Reading a nanobody interface one substitution at a time

Target, an antibiotic biosynthesis monooxygenase from Gammaproteobacteria (possibly one domain of a longer protein): MAVHVLLESKIKSGQADQAIAFIQQNLDNVRSFDGCSQVKVLFDEPKQTMLFDEIWNSPDHHQRYIESISKSGVMATLVGFLEAPPTVSYLYPSAL
Starting binder, a nanobody (VHH): EVQLVESGGGLVQAGGSLRLSCVASGITLNPIRTAWYRQPPGNERDWVATIFVDVPFYADSVKGRFTVSRDNAKNTLYLQMNSLEPEDTATYYCWDDTRKIWGQGTLVTVSS

Computed backbone of the complex, before any changes:
């Protein structure tokens, strides 16, 4: 069952450009990862709040990606740009 | 049945250490985001620490003294508390942010 994964983060003051550059280097990897069908990256106007809007085949597919980037050090680098731990929501389509 | 069960609380003298555990049962411990909160007597729950995947975050009041960690093989979240102070007296809860589940809590009392 497909899941929408919303990952919301607050970027450290003055680090938006570095965070964006790092994310750009890694987007092809996440978009091509087994079970990923969408990754959109959204910002508020001052680029302080960042939202990853993702679609995965299941929570387990998303967790495997997270484990992969944890082992490679990509997660640690990404989190280094953030003020606080990201929030993560798993959301499912409704009949609406 | 899905639940989080905290243990390891107790009475400890100031300067002492305790290690808290939170075991998930009926589900796998959230591998992405789990947290410790505490509720001092007569107060609201305060955030203590979050582990995001394998990166820890801490409240300023506990930085350098507390360490959060997770053992996926044991389905357990840990909080190592060192250099405890009377202000650390509280009921400590683990929290699964994705599933919106609290544990029942474990009481830590730090005496002077």
């Amino acid at each position: 069952m497909a899941v929408h994964v919303l990952l919301e983060s607050k970027i450290k003051s003055g680090q938006a450009d570095q965070a964006i550059a790092f994310i750009q280097q890694n987007l092809d990897n996440v978009r091509s990862f087994d079970g990923c069908s969408q990754v959109k990256v959204l910002f508020d106007e001052p680029k302080q709040t960042m939202l990853f809007d993702e679609i995965w085949n299941s929570p387990d597919h998303h967790q495997r990606y997270i484990e992969s980037i944890s082992k490679s050090g990509v997660m640690a680098t990404l989190v280094g740009f953030l003020e606080a731990p990201p929030t993560v929501s798993y959301l499912y389509p409704s009949a609406l | 049945e899905v639940q989080l069960v905290e243990s390891g609380g107790g009475l400890v003298q100031a300067g002492g250490s305790l290690r808290l555990s939170c075991v998930a049962s009926g589900i796998t411990l959230n591998p992405i985001r789990t947290a410790w909160y505490r509720q001092p007597p007569g107060n609201e729950r305060d955030w203590v620490a979050t582990i995001f995947v394998d990166v820890p975050f801490y409240a300023d009041s506990v930085k350098g003294r507390f360490t959060v960690s997770r053992d996926n093989a044991k389905n357990t979240l840990y909080l190592q508390m060192n250099s405890l102070e009377p202000e650390d007296t509280a009921t400590y809860y683990c929290w699964d942010d994705t599933r919106k589940i609290w544990g029942q809590g474990t009481l830590v009392t730090v005496s002077s």

Residues are counted sequentially along each chain as shown, so binder numbers may differ from standard antibody schemes. The site on the target combines helical residues (His62, Gln63, Ile66, Glu67, Ser70, Met75, Ala76, Val79), strand residues (Leu7, Thr87, Val88, Ser89, Tyr90) and a loop (Ala84, Pro85, Pro86). Much of it is greasy, with a few polar groups among the rest. The structures and the effects on binding all come from a prediction model, not from measurements, and whether any of these designs really binds is unknown.

In the starting binder, CDR1 offers Pro31, Ile32 and Arg33, CDR2 offers Thr50, Phe52, Val53, Asp54, Val55 and Phe57, and CDR3 offers mainly Thr98. Each variant below is compared with the parent, the best design so far.

What happens with p.Pro31Lys/p.Ile32Leu in CDR1? In the parent, Pro31 touches the target's Gln63, and Ile32 touches Gln63 and Val88.
Result: the variant ranks level with the parent in silico, and the parent stays. Lys31 finds no lasting contact, while Leu32 reaches His62, Ile66, Val88 and Tyr90. Leucine's added greasy contact may offset what position 31 loses.

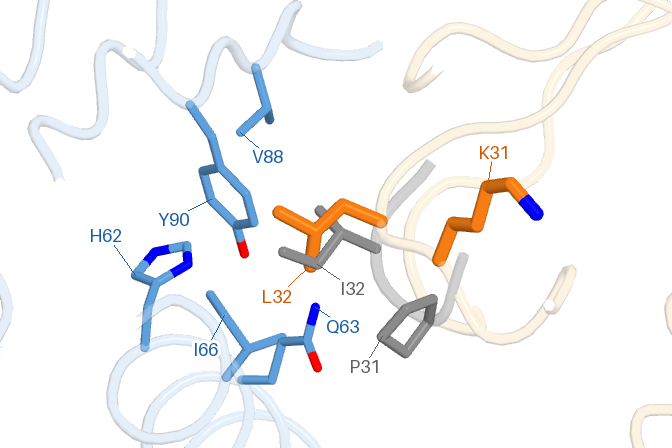
Close-up of p.Ile32Leu/p.Pro31Lys near target His62, Gln63, Ile66, Val88 and Tyr90, with old side chains gray, new ones orange and target residues blue. The close-ups each come from a single predicted structure, whose polar contacts are dashed; the text counts only contacts that most of the models share.

Can CDR2 and CDR3 take p.Thr50Lys/p.Val53Leu/p.Asp97Pro? Thr50 rests on target Pro85, Val53 on Ile66 and Met75, and Asp97 only grazes Val88.
Result: this is a far poorer predicted binder, and the parent stays. The model settles on no placement, so there are no new contacts to read. Proline is rigid and may disturb the CDR3 loop, but the three substitutions cannot be separated.

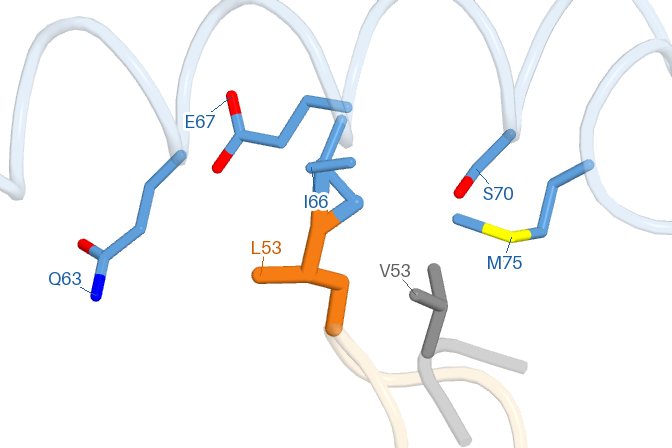
Close-up of p.Val53Leu near target Gln63, Ile66, Glu67, Ser70 and Met75.

What if a negative charge enters CDR1 as one leaves CDR3, with p.Pro31Asp/p.Asp97Val? Pro31 touches target Gln63, and Asp97 makes only slight contact with Val88.
Result: the variant underperforms the parent in silico, and the parent stays. The predicted placement is too uncertain to list contacts. Asp31 could be repelled by the target's nearby Glu67, since both are negative, though Val97 may share the blame.

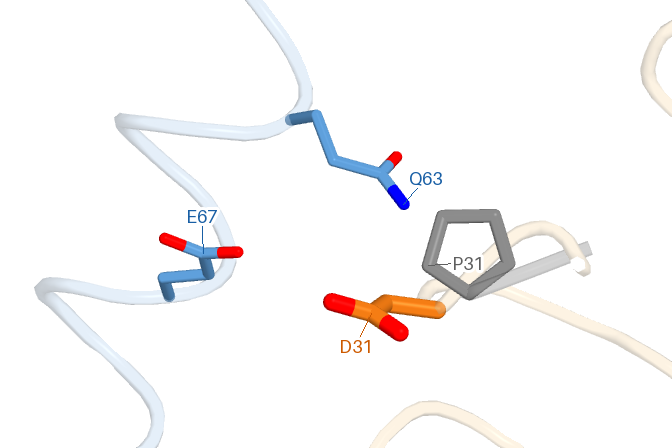
Close-up of p.Pro31Asp near target Gln63 and Glu67.

How does the interface respond to p.Pro31Phe/p.Arg33Pro/p.Asp54Gln/p.Phe57Leu? Pro31 touches target Gln63. Arg33 hydrogen-bonds to the backbone of Pro86 and lies against Thr87, Asp54 hydrogen-bonds to Ser70, and Phe57 covers Val79, Ala84 and Pro85.
Result: the variant ranks far lower in silico, so the parent is kept. No reliable contacts emerge. Leucine is smaller than phenylalanine and may cover the Val79 to Pro85 patch less well, but with four substitutions at once this is only one possibility.

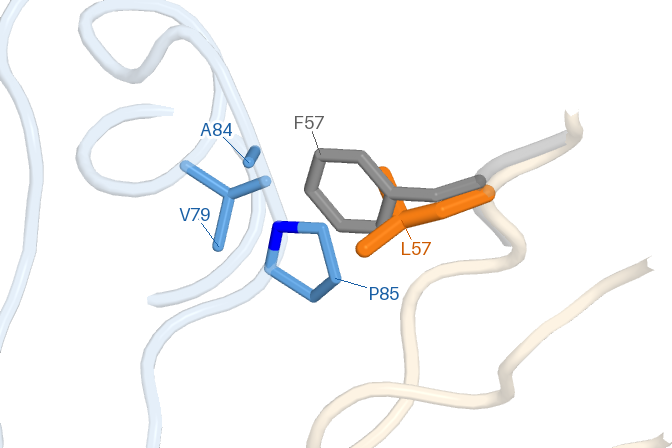
Close-up of p.Phe57Leu near target Val79, Ala84 and Pro85, with the variant laid onto the earlier design's pose.

Does p.Pro31Lys/p.Val53Ala, a positive charge in CDR1 and a smaller residue in CDR2, change the ranking? Pro31 touches target Gln63, and Val53 touches Ile66 and Met75.
Result: there is no real difference in silico, and the parent stays. Lys31 now forms a salt bridge with target Glu67. Ala53 keeps Met75, and its backbone hydrogen-bonds to Ser70, while Asp54 loses its own bond to Ser70. Val55 adds contact with Ala76. The gains and losses may simply cancel.

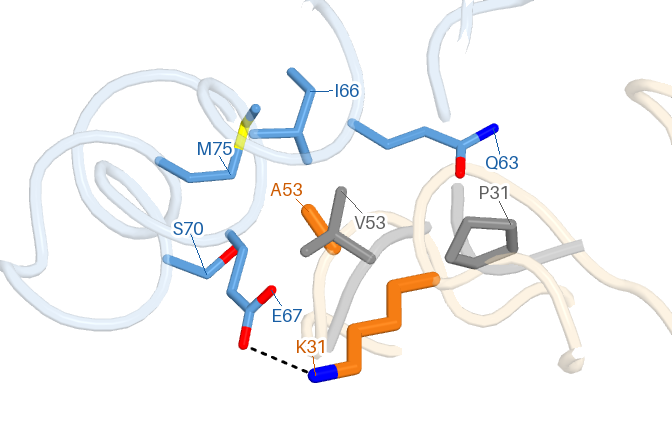
Close-up of p.Val53Ala/p.Pro31Lys near target Gln63, Ile66, Glu67, Ser70 and Met75.

Can CDR2 do without its two phenylalanines, as in p.Phe52Val/p.Asp54Asn/p.Phe57Pro? Phe52 covers target Met75, Val79, Pro86 and Val88, Asp54 hydrogen-bonds to Ser70, and Phe57 covers Val79, Ala84 and Pro85.
Result: this variant is a far poorer predicted binder, and the parent stays. The model finds no dependable placement. Valine and proline are both smaller than phenylalanine, so much greasy cover is probably lost, although Asp54Asn may also contribute.

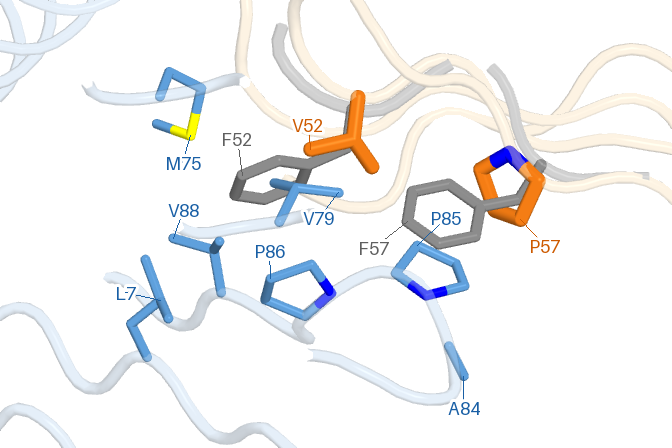
Close-up of p.Phe52Val/p.Phe57Pro near target Leu7, Met75, Val79, Ala84, Pro85, Pro86 and Val88, with the variant laid onto the earlier design's pose.

What does p.Asp97Glu/p.Thr98Val do in CDR3? Asp97 only brushes target Val88, and Thr98 rests on Tyr90.
Result: in silico the variant matches the parent, which stays. Glu97 now lies against target Thr87 and hydrogen-bonds to the backbone of Val88, Val98 touches both Val88 and Tyr90, and Phe52 gains Pro85. Glutamate's extra length plausibly helps it reach, yet the contacts don't explain why the ranking fails to move.

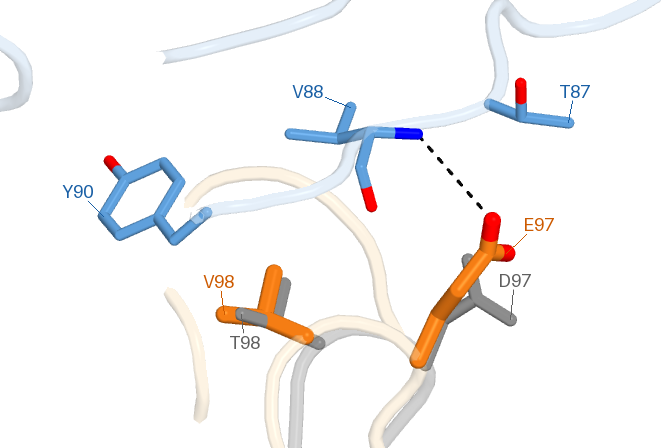
Close-up of p.Thr98Val/p.Asp97Glu near target Thr87, Val88 and Tyr90.

How does the parent compare with p.Pro31Val/p.Phe52His/p.Phe57Ser/p.Asp97Pro? Pro31 touches target Gln63, Phe52 covers Met75, Val79, Pro86 and Val88, Phe57 covers Val79, Ala84 and Pro85, and Asp97 grazes Val88.
Result: the variant ranks far lower in silico, and the parent remains. Again no trustworthy contacts can be listed. Histidine and serine are smaller and more polar than phenylalanine, a likely mismatch for greasy ground, but no single substitution can be blamed.

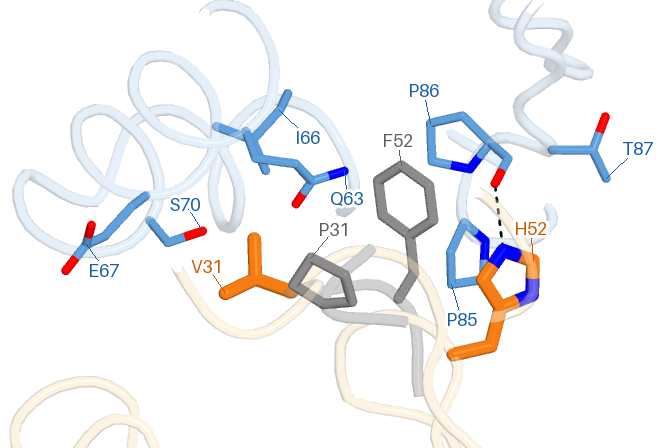
Close-up of p.Phe52His/p.Pro31Val near target Gln63, Ile66, Glu67, Ser70, Pro85, Pro86 and Thr87.

What follows from p.Ile32Leu/p.Arg33Ser in CDR1? Ile32 touches target Gln63 and Val88, while Arg33 hydrogen-bonds to the backbone of Pro86 and lies against Thr87.
Result: the variant outperforms the parent in silico and becomes the new parent. Leu32 reaches target His62, Ile66 and Val88, while Ser33 only skims Pro86 and Val88. Asp97 and Lys100 each gain a hydrogen bond to the backbone of Val88, whereas Pro31 loses Gln63 and Asp54 loses Ser70. The small serine may leave room for the CDR3 contacts, though the effects of the two substitutions are not separated.

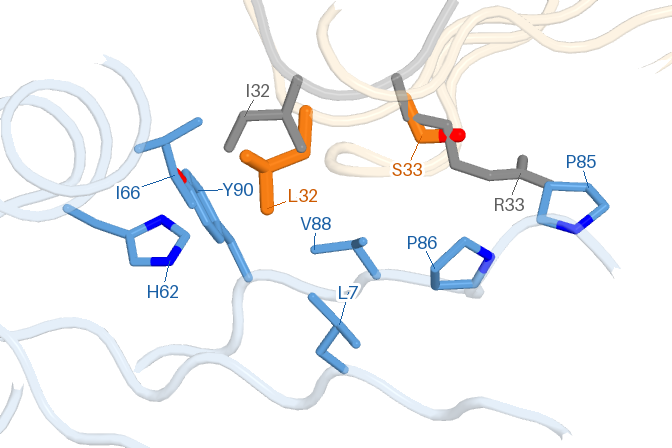
Close-up of p.Ile32Leu/p.Arg33Ser near target Leu7, His62, Ile66, Pro85, Pro86, Val88 and Tyr90.

Is there space for more bulk in p.Val53Trp/p.Val55Gly/p.Phe57Tyr/p.Asp97Ile? Val53 touches target Ile66 and Met75, Val55 touches Val79, and Phe57 covers Val79, Ala84 and Pro85. Asp97 lies against Thr87 and hydrogen-bonds to the backbone of Val88.
Result: this is a far poorer predicted binder, and the parent stays. The binder shifts on the target. Trp53 takes up His62, Ile66 and Val88, while Leu32 loses the last two. Gly55 makes no lasting contact, Tyr57 touches Ala76, Val79 and Pro85, and Ile97 keeps only Thr87. The large tryptophan may be crowding out Leu32, one cause among several possible.

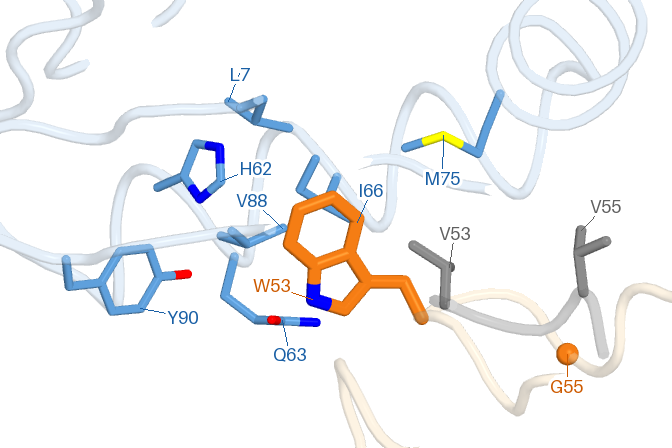
Close-up of p.Val53Trp/p.Val55Gly near target Leu7, His62, Gln63, Ile66, Met75, Val88 and Tyr90.

How does p.Val53Ala/p.Asp97Glu/p.Thr98Val behave on the current parent? Val53 touches target Ile66 and Met75. Asp97 lies against Thr87 and hydrogen-bonds to the backbone of Val88, and Thr98 rests on Tyr90 and shares a backbone-to-backbone hydrogen bond with it.
Result: the variant ranks higher in silico and is the new parent. Ala53 keeps Met75 only. Glu97 touches Thr87 and Val88 and retains its hydrogen bond, Val98 touches Val88 and Tyr90, and Pro31 regains Gln63. Valine is greasier than threonine, which may suit Val88, but the credit belongs to the set.

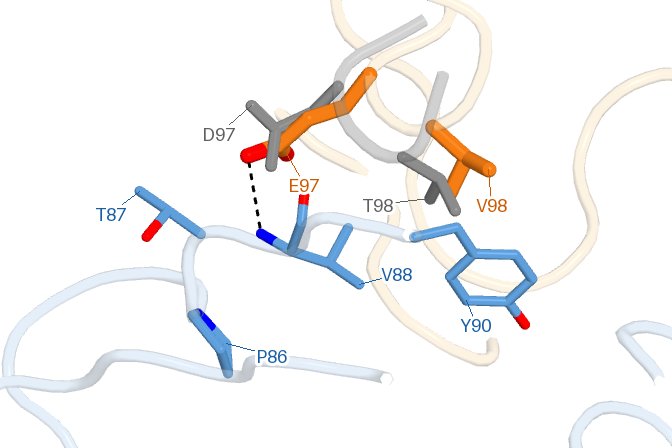
Close-up of p.Asp97Glu/p.Thr98Val near target Pro86, Thr87, Val88 and Tyr90.

Can these positions be trimmed further, with p.Ala53Gly/p.Glu97Asp? Ala53 touches target Met75, while Glu97 lies against Thr87 and Val88 and hydrogen-bonds to the backbone of Val88.
Result: the variant is a poorer predicted binder, and the parent stays. Gly53 just brushes Ser70, and Asp97 keeps contact with Val88 but not the hydrogen bond. Val55 picks up Met75 and Ala76. Glycine has no side chain to cover Met75, which may be part of the cost.

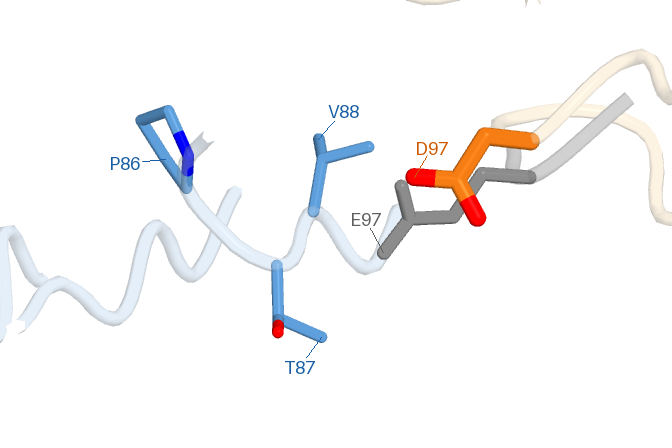
Close-up of p.Glu97Asp near target Pro86, Thr87 and Val88.

What do p.Leu32Met/p.Ser33Tyr/p.Phe52Met bring? Leu32 touches target Ile66 and Val88, Ser33 grazes Val88, and Phe52 covers Leu7, Met75, Val79 and Pro86.
Result: the variant ranks lower than the parent in silico, so the parent is kept. Met32 touches Gln63 and Ile66, Tyr33 touches Val88, and Met52 touches Ile66, Met75 and Pro85. Trp47 gains Ala84, Val55 swaps Val79 for Ser70, and Phe57 gains Ala76, while Pro31 loses Gln63 and Ala53 loses Met75. Methionine lacks an aromatic ring, which may matter at position 52, but the other two changes cannot be excluded.

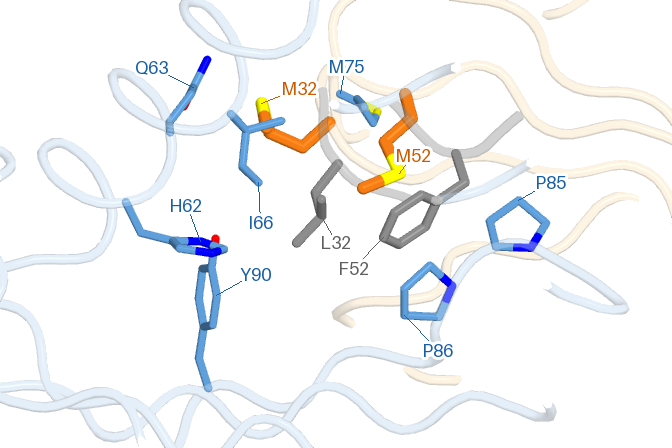
Close-up of p.Phe52Met/p.Leu32Met near target His62, Gln63, Ile66, Met75, Pro85, Pro86 and Tyr90.

Does p.Ser33Ile/p.Asp54Asn/p.Glu97Asp suit the site? Ser33 and Asp54 make only slight contact, with target Val88 and Ser70 respectively. Glu97 lies against Thr87 and Val88 and hydrogen-bonds to the backbone of Val88.
Result: the variant underperforms in silico, and the parent stays. Ile33 gains fuller contact with Val88, Asn54 has no lasting contact, and Asp97 keeps the hydrogen bond but not the surrounding contact. Aspartate is shorter than glutamate, which could account for that thinner contact.

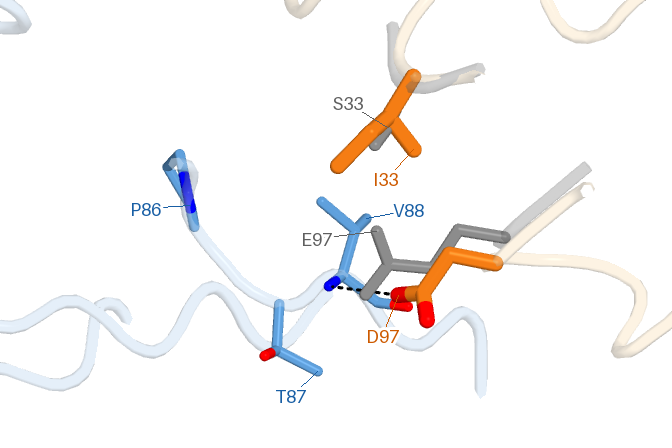
Close-up of p.Glu97Asp/p.Ser33Ile near target Pro86, Thr87 and Val88.

What if both ends of the interface change, with p.Thr50Val/p.Phe52Val/p.Glu97Tyr? Thr50 rests on target Pro85, and Phe52 covers Leu7, Met75, Val79 and Pro86. Glu97 touches Thr87 and Val88 and hydrogen-bonds to the backbone of Val88.
Result: the variant ranks far lower in silico, and the parent stays. The pose moves. Val50 keeps Pro85, Val52 merely skims Ile66, Ser70 and Met75, and Tyr97 holds only Thr87. Trp47 gains Ala84 and Phe57 gains Ala76, but Pro31, Ala53 and Val55 lose Gln63, Met75 and Val79. Valine is probably too small to replace Phe52, though Tyr97 may also do harm.

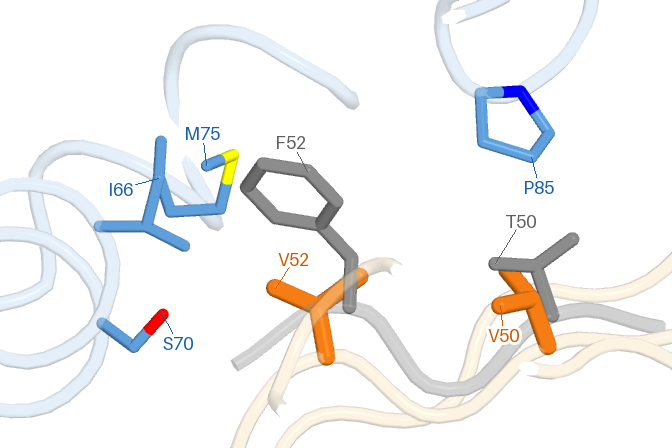
Close-up of p.Phe52Val/p.Thr50Val near target Ile66, Ser70, Met75 and Pro85, with the old binder laid onto the new pose.

How much do gentler changes matter, as in p.Phe52Tyr/p.Glu97Gln? Phe52 covers target Leu7, Met75, Val79 and Pro86, and Glu97 touches Thr87 and Val88 and hydrogen-bonds to the backbone of Val88.
Result: the two designs are about equal as predicted binders, and the parent stays. Tyr52 keeps all but Leu7, and Gln97 keeps every contact of Glu97. Glutamine is neutral, so the negative charge at 97 seems not to be essential.

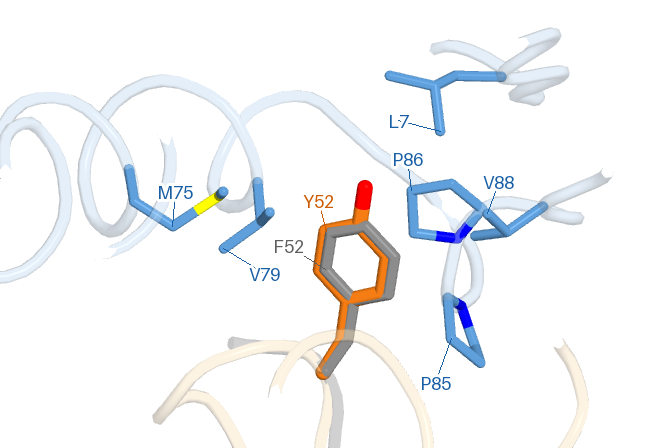
Close-up of p.Phe52Tyr near target Leu7, Met75, Val79, Pro85, Pro86 and Val88.

What does p.Thr34Leu/p.Lys100Arg do? Thr34 in CDR1 has no lasting target contact, and Lys100 in CDR3 only grazes target Val88 and Ser89.
Result: the variant is a better predicted binder and becomes the parent. Arg100 hydrogen-bonds to Ser89, Leu34 still has no target contact, and Val98 loses Val88. Arginine offers more hydrogen-bonding groups than lysine, which may help, but Leu34 could contribute in ways the contacts don't show.

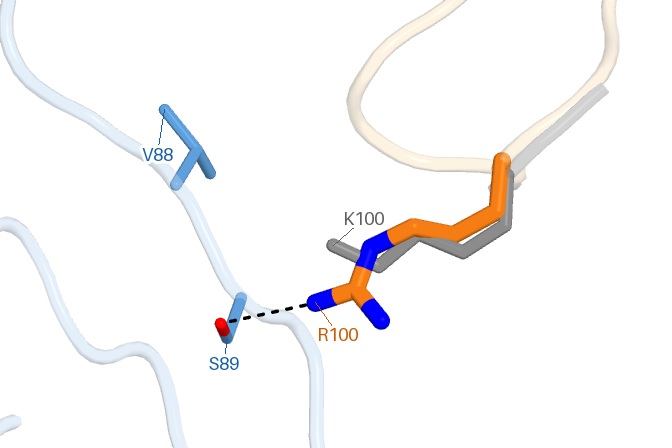
Close-up of p.Lys100Arg near target Val88 and Ser89.

Where does p.Pro31Ile/p.Phe52Tyr/p.Pro56Thr/p.Arg99His lead? Pro31 touches target Gln63, and Phe52 covers Met75, Val79, Pro86 and Val88. Pro56 and Arg99 have no lasting target contact.
Result: the variant outperforms the parent in silico and replaces it. Ile31 touches Gln63, Ile66 and Glu67. Tyr52 keeps Met75, Val79 and Pro86 but not Val88, and Thr56 and His99 stay out of contact. Isoleucine's greasy side chain may suit Ile66, though the four substitutions are not separated.

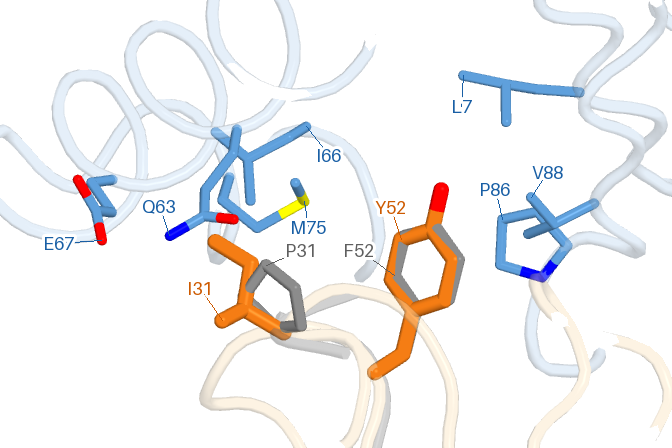
Close-up of p.Phe52Tyr/p.Pro31Ile near target Leu7, Gln63, Ile66, Glu67, Met75, Pro86 and Val88.

This last variant is the best design overall, and it ranks far higher in silico than the starting binder.
Best design: EVQLVESGGGLVQAGGSLRLSCVASGITLNILSLAWYRQPPGNERDWVATIYADVTFYADSVKGRFTVSRDNAKNTLYLQMNSLEPEDTATYYCWDEVHRIWGQGTLVTVSS

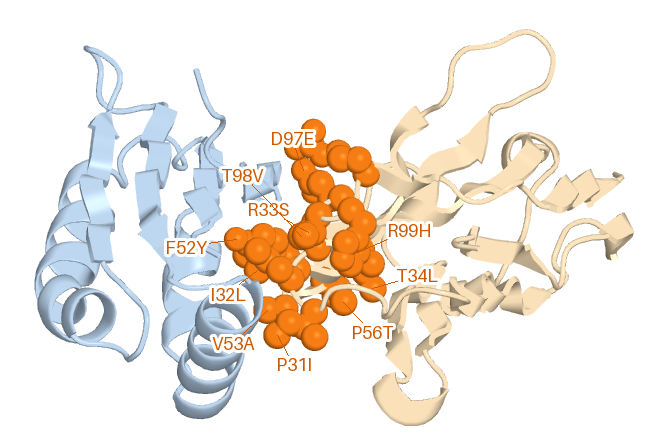
The whole final complex, with the target pale blue, the binder pale orange and the side chains that differ from the start shown as orange spheres.

What does this target want from a binder? The predictions favor a greasy CDR2. Position 52 calls for a large aromatic residue: Phe and Tyr hold their rank, while every variant with Val, His or Met there ranks lower. Phe57, over Val79, Ala84 and Pro85, is best kept, since Leu, Pro, Ser and Tyr appear only in far poorer variants, always with other changes. Position 53 favors small Ala over Met75, with Gly, Leu and Trp all in lower-ranked sets. Thr50 and Val55 are also safer left alone, on thinner evidence.

In CDR1, Leu32 suits Ile66 and Val88, and Ile31 adds contact beside it. Lys31 is tolerated, but Asp31 looks risky near Glu67. Position 33 favors small Ser, as Pro, Tyr and Ile occur only in poorer variants.

In CDR3, position 97 wants a side chain that can hydrogen-bond to the backbone of Val88. Glu and Gln both serve, while Asp ranks lower when it replaces Glu. Pro, Val, Ile and Tyr are best avoided there, though each was tried only in combination. Val98 against Tyr90 and Arg100 bonding to Val88 and Ser89 complete the predicted interface. The roles of Leu34, Thr56 and His99 remain open, because they touch nothing on the target.